# A helical minibinder on a strand-and-loop surface of gp18

The binder covers a patch of strands and loops on the target, a cyanophage baseplate Pam3 plug gp18 domain-containing protein from Bacillales. The target's strands present Glu26, His28, Asn30, Phe35, Thr37, Gly39 and Glu41, and its loops add Arg32, Tyr33, Val49, Gly50 and Lys52. All structures and binding outcomes here come from computation, not experiment.

Target sequence: MHIEIIKEEIPYRFEMELAKELFTFEVHYNKRYDFFTIGIEKDGQVIVVGEKVVLDSPLFYALNDKRLPKVTITPKDNSGSETRITFENLGETVLLEIGGLL

Starting binder, 79 residues: MSLVEKIVEVLKKDSSLEKFTDEQFEELAEALIEGLAKKDENLSDEYYRIINYIDYKYDSEEKEKFYKAVDKIEAKYFK

Structure prediction before any mutation:
């Protein structure tokens, strides 16, 4: 299971239910340095702004905030040959994969 | 004139960062010096934090002006 990102619409916000809790995400893309960021809100409160989306690095992992989703969200390469996330490979060979409960 | 002061002059002239204080411009200039002396993969935490703030607070046209100013600074002082 993964989070679908519509690259052509970035920047945009979307809601998603994770582990029976509703979250709002905000996705941005930095064209100069070719990277994505993602922010997360819950109940109208901003938890994280602009965390860099990095291959094999679970989003929001270093934070100790009880409001965060009780699942892992990790950018994963499904091709076996990607070394970083690019505009071209996100949503193609690299997907934001949702893992088990934390 | 120090390198920091020269960079701040370019930023004030060429970027649309109207809400930045003099202190914030100096912090940005210092972060640029550190970041531009290294490869892109070595962006400093301070520079990343500043560009993230800019990316979320400014529109596409304003961001483009900022990054063009960065290119000018890099070409002039970091080749």

Every mutation is in the binder, and each trial is built on and compared with the current lead, the best design up to that point.

## Helix 3 against the target's strands

The first trial, I51L, changes an isoleucine that rests on the target's Tyr33 and Phe35. It is predicted to be advantageous and is kept. Leu51 touches only Tyr33 in this model, but the binder's Asp55 gains a backbone hydrogen bond with target His28, and its Val70 meets target Arg32. Moving the side-chain branch outward may let the helix settle differently.

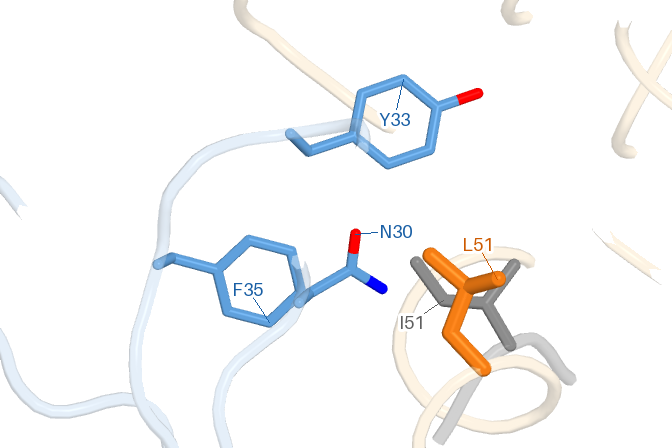
I51L near target Asn30, Tyr33 and Phe35, with the old side chain gray, the new one orange and target residues blue. In every panel, a dashed line is a polar contact in that particular model; the discussion ignores those that don't recur across predictions.

N52G removes a side chain that lies against target Gly50 and hydrogen-bonds to its backbone. The result is a predicted gain, and it is carried forward. Gly52 only grazes the target's Thr37 and Gly50. Binder Asp55 trades its His28 bond for one to target Asn30, Tyr56 gives up a bond to target Thr37 and lies on Gly39, and Val70 leaves Arg32. Less bulk plausibly allows a closer approach.

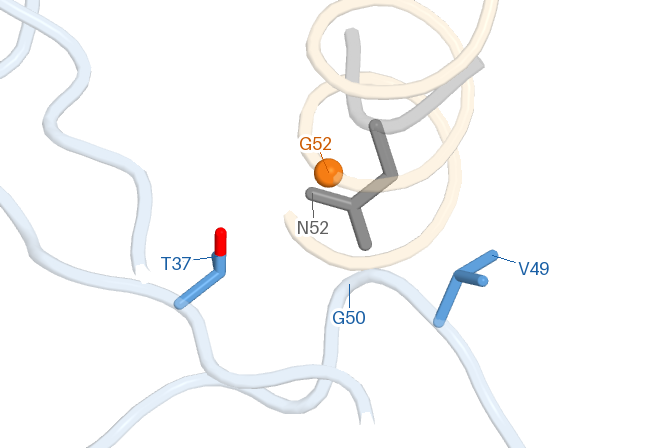
N52G beside target Thr37, Val49 and Gly50.

Y48R replaces a ring lying against the target's Phe35 and Lys52. It comes out behind in the prediction. Arg48 reaches the same partners, but probably offers Phe35 a poorer surface while putting positive charge near the lysine.

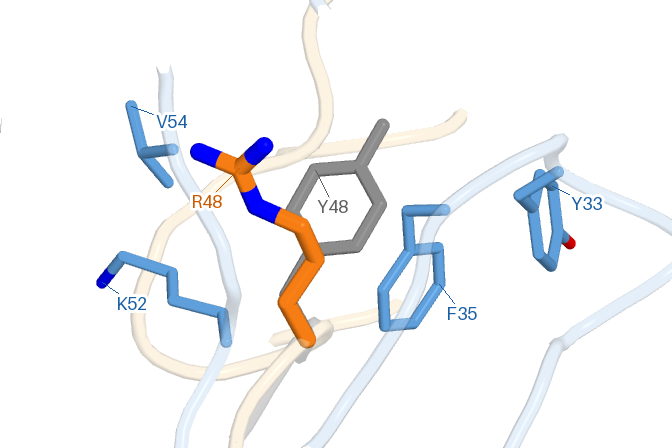
Y48R with target Tyr33, Phe35, Lys52 and Val54.

## The supporting helices

G35A+K38H alters positions in the binder's helix 2 that make no lasting target contact. The pair is computed to be favorable and joins the current lead. Neither new residue engages the target, though nearby binder Asp40 now rests on target Tyr33. Alanine may steady the helix better than glycine, but the two contributions cannot be separated.

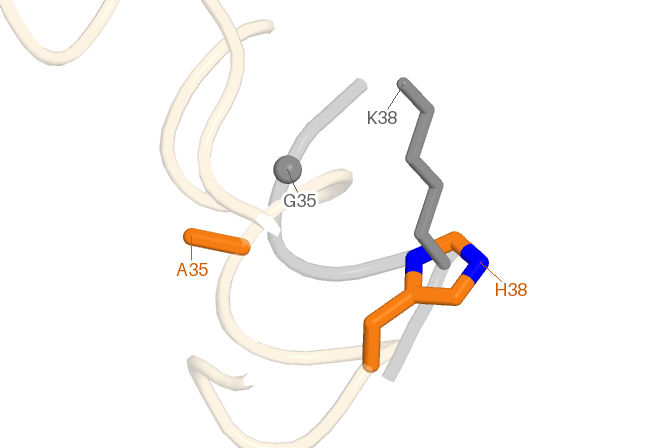
G35A+K38H, with no target residue close enough to draw.

V10I+K63I changes residues in helices 1 and 4, again without steady target contacts. This design is more likely to bind, by the model, and becomes the current lead. The isoleucines stay off the interface, yet binder Asp55 recovers its backbone bond with target His28 and Tyr67 gains contact with target Tyr33. Better internal packing is a possible cause.

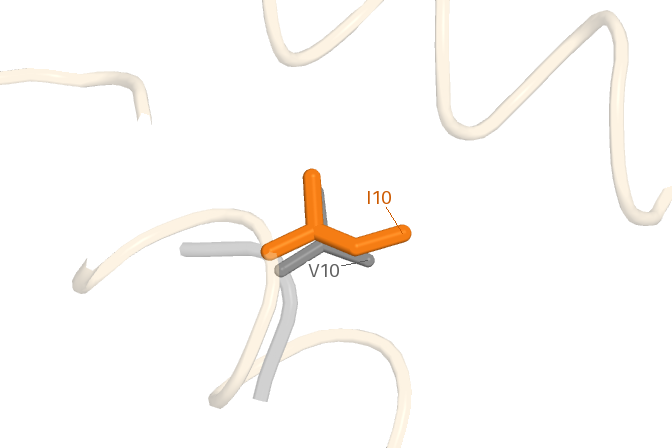
V10I, with no target residue close enough to draw.

A75E introduces a charge in helix 4, where the alanine has no regular target partner. It is predicted to be tolerated, with no clear change, and is not adopted. Glu75 finds no partner either.

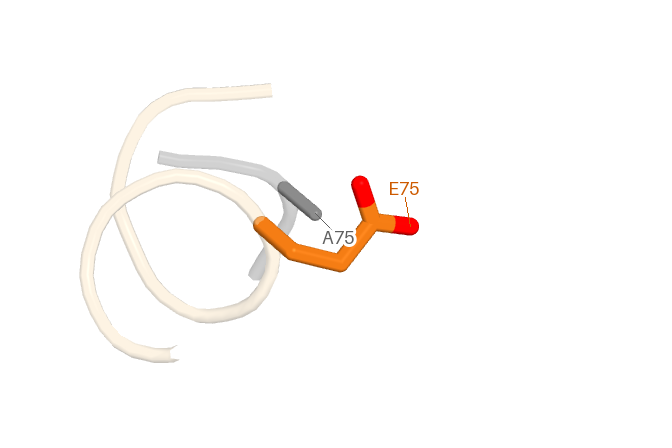
A75E, with no target residue close enough to draw.

## The polar center and its aromatic neighbors

D55E lengthens the aspartate that bonds to the target's Asn30 and, through a backbone hydrogen bond, His28. The predicted loss is large. Glu55 merely leans on Asn30, with both bonds gone. Since the charge is unchanged, reach and geometry appear to matter.

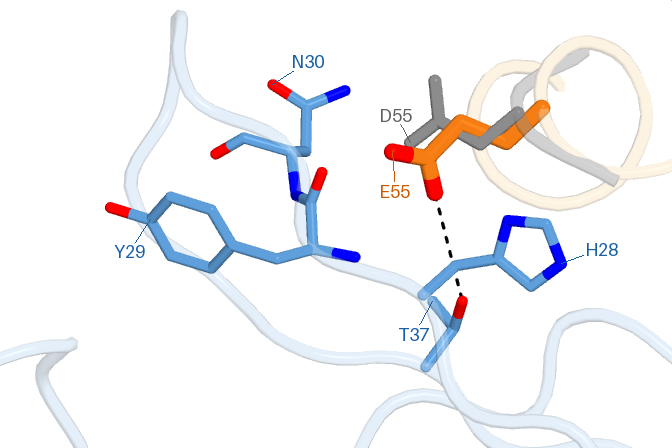
D55E facing target His28, Tyr29, Asn30 and Thr37.

Y48L+D55Q changes that same aspartate along with the ring that covers target Phe35 and Lys52. The combination is computed to be strongly unfavorable. No reliable bound arrangement emerges, so new contacts cannot be read and neither mutation can be singled out.

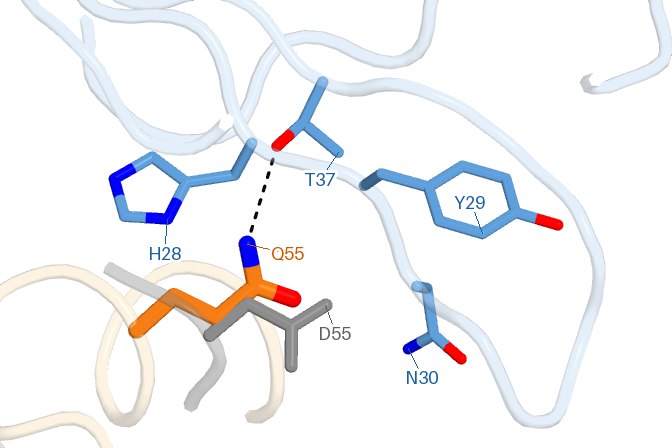
D55Q, from Y48L+D55Q, near target His28, Tyr29, Asn30 and Thr37.

D55Q+Y67W alters both binder residues that hydrogen-bond to target Asn30, of which Tyr67 also lies against target Arg32 and Tyr33. It falls far behind in the prediction. Gln55 bonds to Asn30 but loses His28, while Trp67 keeps the packing without the Asn30 bond. New links from binder Asp40, Tyr56 and Glu74 to target Tyr33, Glu41 and Arg32, respectively, do not compensate. The original arrangement around Asn30 seems hard to replace.

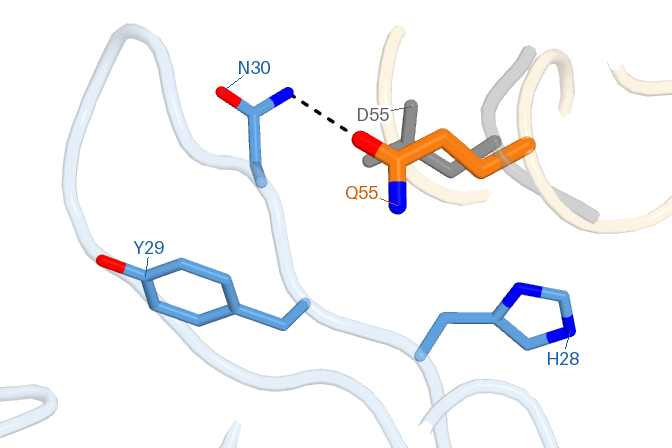
D55Q, from D55Q+Y67W, near target His28, Tyr29 and Asn30.

L43R+Y48F+L51Q changes Leu43 on target Tyr33, Tyr48 on target Phe35 and Lys52, and Leu51, which by now touches both target rings. The set is predicted to be severely damaging, and the model cannot place the binder with confidence. Polar replacements for the leucines may spoil the nonpolar cover over the rings, although no mutation is isolated.

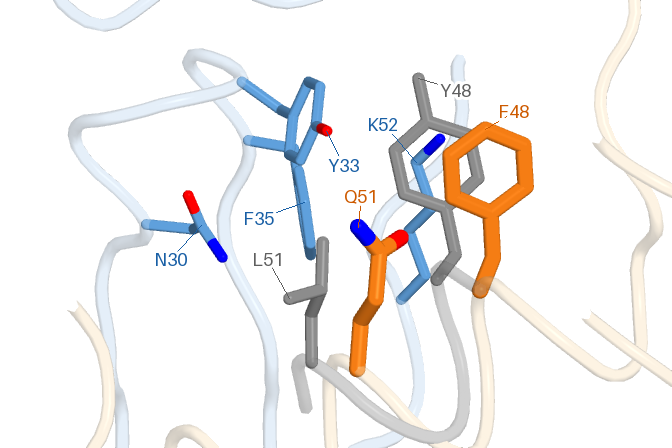
L51Q and Y48F near target Asn30, Tyr33, Phe35 and Lys52.

S60E replaces a helix 4 serine that has no persistent target contact. The prediction is essentially unchanged, and the current lead stays. Glu60 likewise forms no lasting interaction with the target.

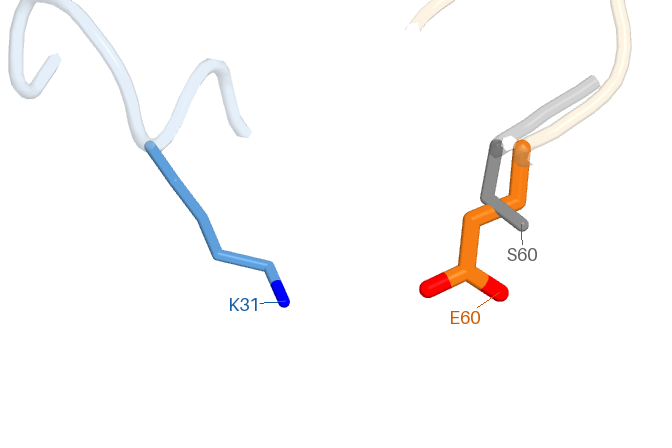
S60E near target Lys31.

D55A trims away the carboxylate of the residue linked to target His28 and Asn30. The design is much less likely to bind, by the model. Ala55 touches His28 but makes neither hydrogen bond. Together with the glutamate result, this suggests a need for a short side chain that can also accept hydrogen bonds.

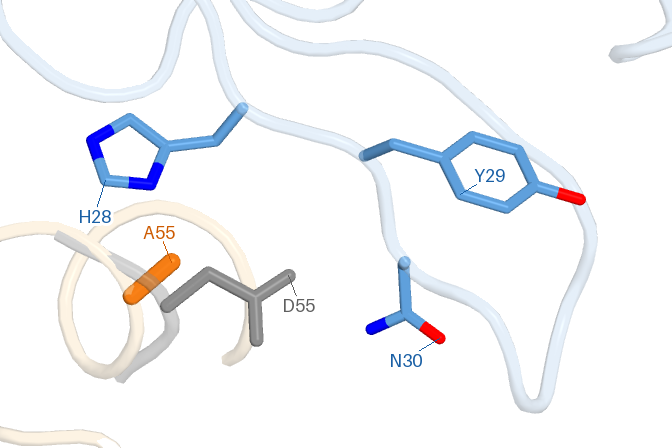
D55A facing target His28, Tyr29 and Asn30.

Y47L+Y48R+G52N replaces Tyr47, which lies on and hydrogen-bonds to target Tyr33, Tyr48 on target Phe35 and Lys52, and the glycine skimming target Thr37 and Gly50. A large predicted loss follows, with no trustworthy placement of the binder. Y48R alone is already unfavorable in the model and N52G is a predicted gain, so both positions may contribute. The share of Y47L is unknown.

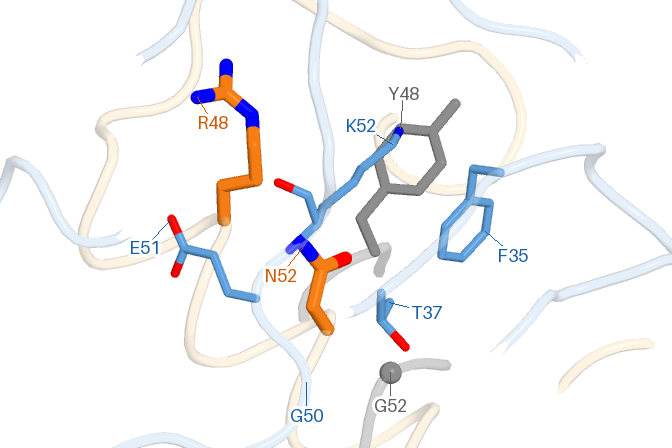
G52N and Y48R near target Phe35, Thr37, Gly50, Glu51 and Lys52.

## Around the target's Arg32–Tyr33 loop

D71E extends the aspartate that forms a salt bridge with target Arg32. It is computed to be unfavorable. Glu71 hardly reaches the arginine, which pairs with binder Asp40 instead. The longer side chain probably misplaces the carboxylate.

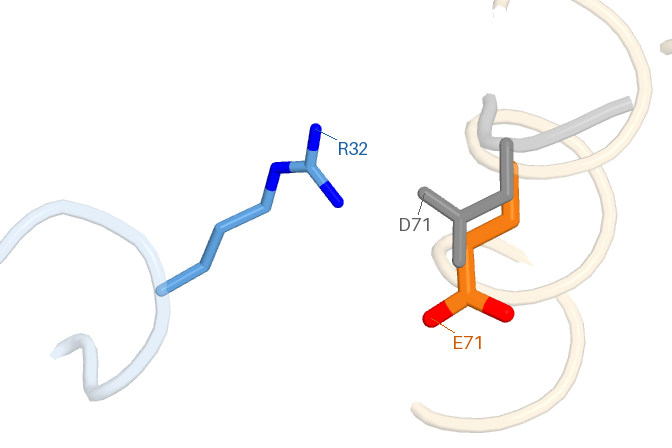
D71E beside target Arg32.

S16H+D40E+S60E changes two serines without steady target contacts and a loop aspartate resting on target Tyr33. It comes out ahead in the prediction, and all three mutations are kept. Glu40 retains the packing and adds a hydrogen bond to Tyr33 and a salt bridge with target Arg32, while His16 and Glu60 stay off the interface. S60E alone makes no predicted difference, so Glu40 is a plausible source, though His16 cannot be excluded.

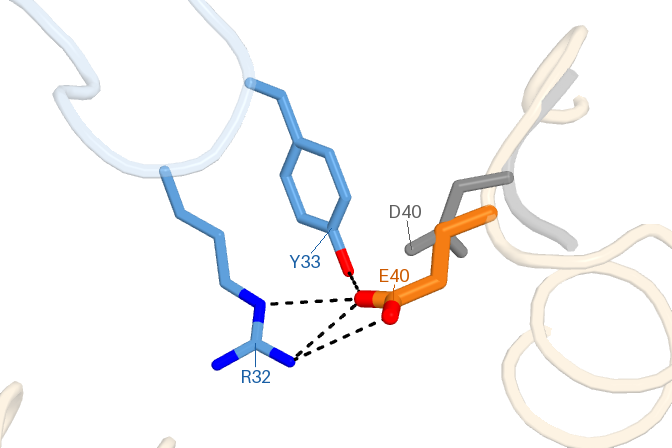
D40E beside target Arg32 and Tyr33.

L43V+V70L shortens the leucine on target Tyr33 and enlarges a valine that just brushes target Arg32. The pair is predicted to be highly damaging. Both new residues keep those contacts, but binder Tyr67 comes away from Tyr33. The redistributed bulk may disturb the fit around the loop, though the contacts only partly explain so large an effect.

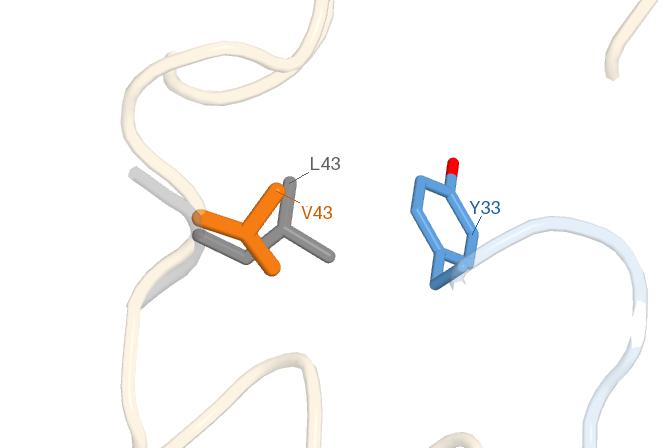
L43V against target Tyr33.

G52Y+Y67D replaces the glycine near target Thr37 and Gly50 and the tyrosine that engages target Asn30, Arg32 and Tyr33. The model makes this design far less likely to bind. Tyr52 lies across the target's Thr37, Val49 and Gly50, and binder Asp55 loses its His28 bond. Asp67 touches Arg32 and makes a backbone hydrogen bond with it, but abandons Asn30 and Tyr33. Crowding at 52, the missing ring at 67, or both could be responsible.

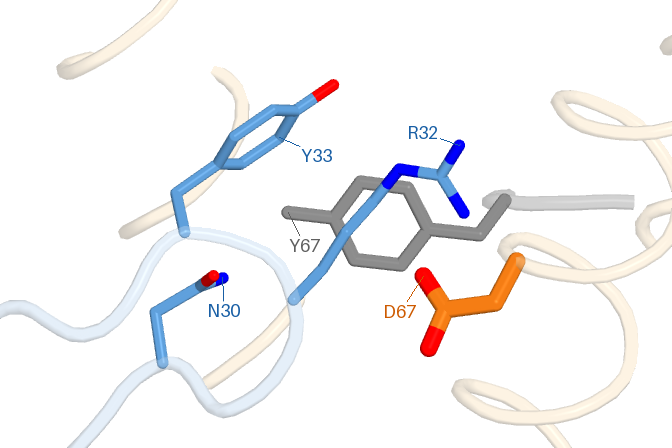
Y67D near target Asn30, Arg32 and Tyr33.

E40D+Y67W shortens the glutamate bound to target Arg32 and Tyr33 and enlarges the tyrosine that touches both and bonds to target Asn30. The outcome is a large predicted loss. Asp40 preserves the glutamate's interactions, whereas Trp67 keeps its packing but again lacks the Asn30 bond. That points toward the missing tyrosine hydroxyl, although Y67W is never tried alone.

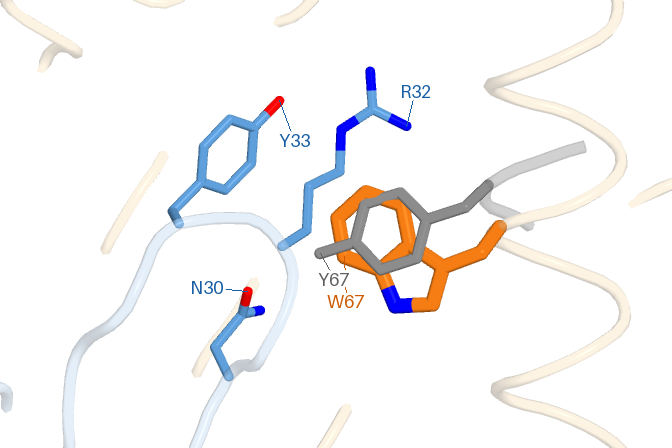
Y67W near target Asn30, Arg32 and Tyr33.

## The assembled interface

The best design carries V10I+S16H+G35A+K38H+D40E+I51L+N52G+S60E+K63I. It comes out far ahead of the start in the prediction, with a confidently modelled interface.

Final binder: MSLVEKIVEILKKDSHLEKFTDEQFEELAEALIEALAHKEENLSDEYYRILGYIDYKYDEEEIEKFYKAVDKIEAKYFK

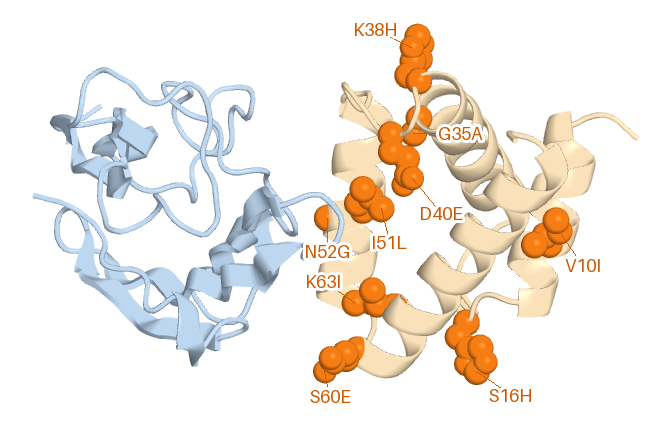
The final complex, with the target pale blue, the binder pale orange and side chains that differ from the start as orange spheres.

At the polar center, the predictions favor binder Asp55 against target His28 and Asn30, with Tyr67 also bonding to Asn30. Around the target's Tyr33 and Phe35, they favor nonpolar and aromatic cover from the binder's Leu43, Tyr47, Tyr48 and Leu51. Target Arg32 is best served in these models by carboxylates of suitable reach, from binder Asp71 and probably Glu40. Glycine is preferred at binder position 52, while binder Tyr56, never varied, spreads over target Glu26, His28, Gly39 and Val49. Changes in the supporting helices can also bring predicted gains without touching the target.

The predictions argue against lengthening the binder's Asp55 or Asp71, trimming Asp55 to alanine, and placing arginine at 48. On the less direct evidence of combined mutations, they also discourage bulk at 52, replacing Tyr67, and smaller or polar substitutes for the residues that cover the target's aromatic rings.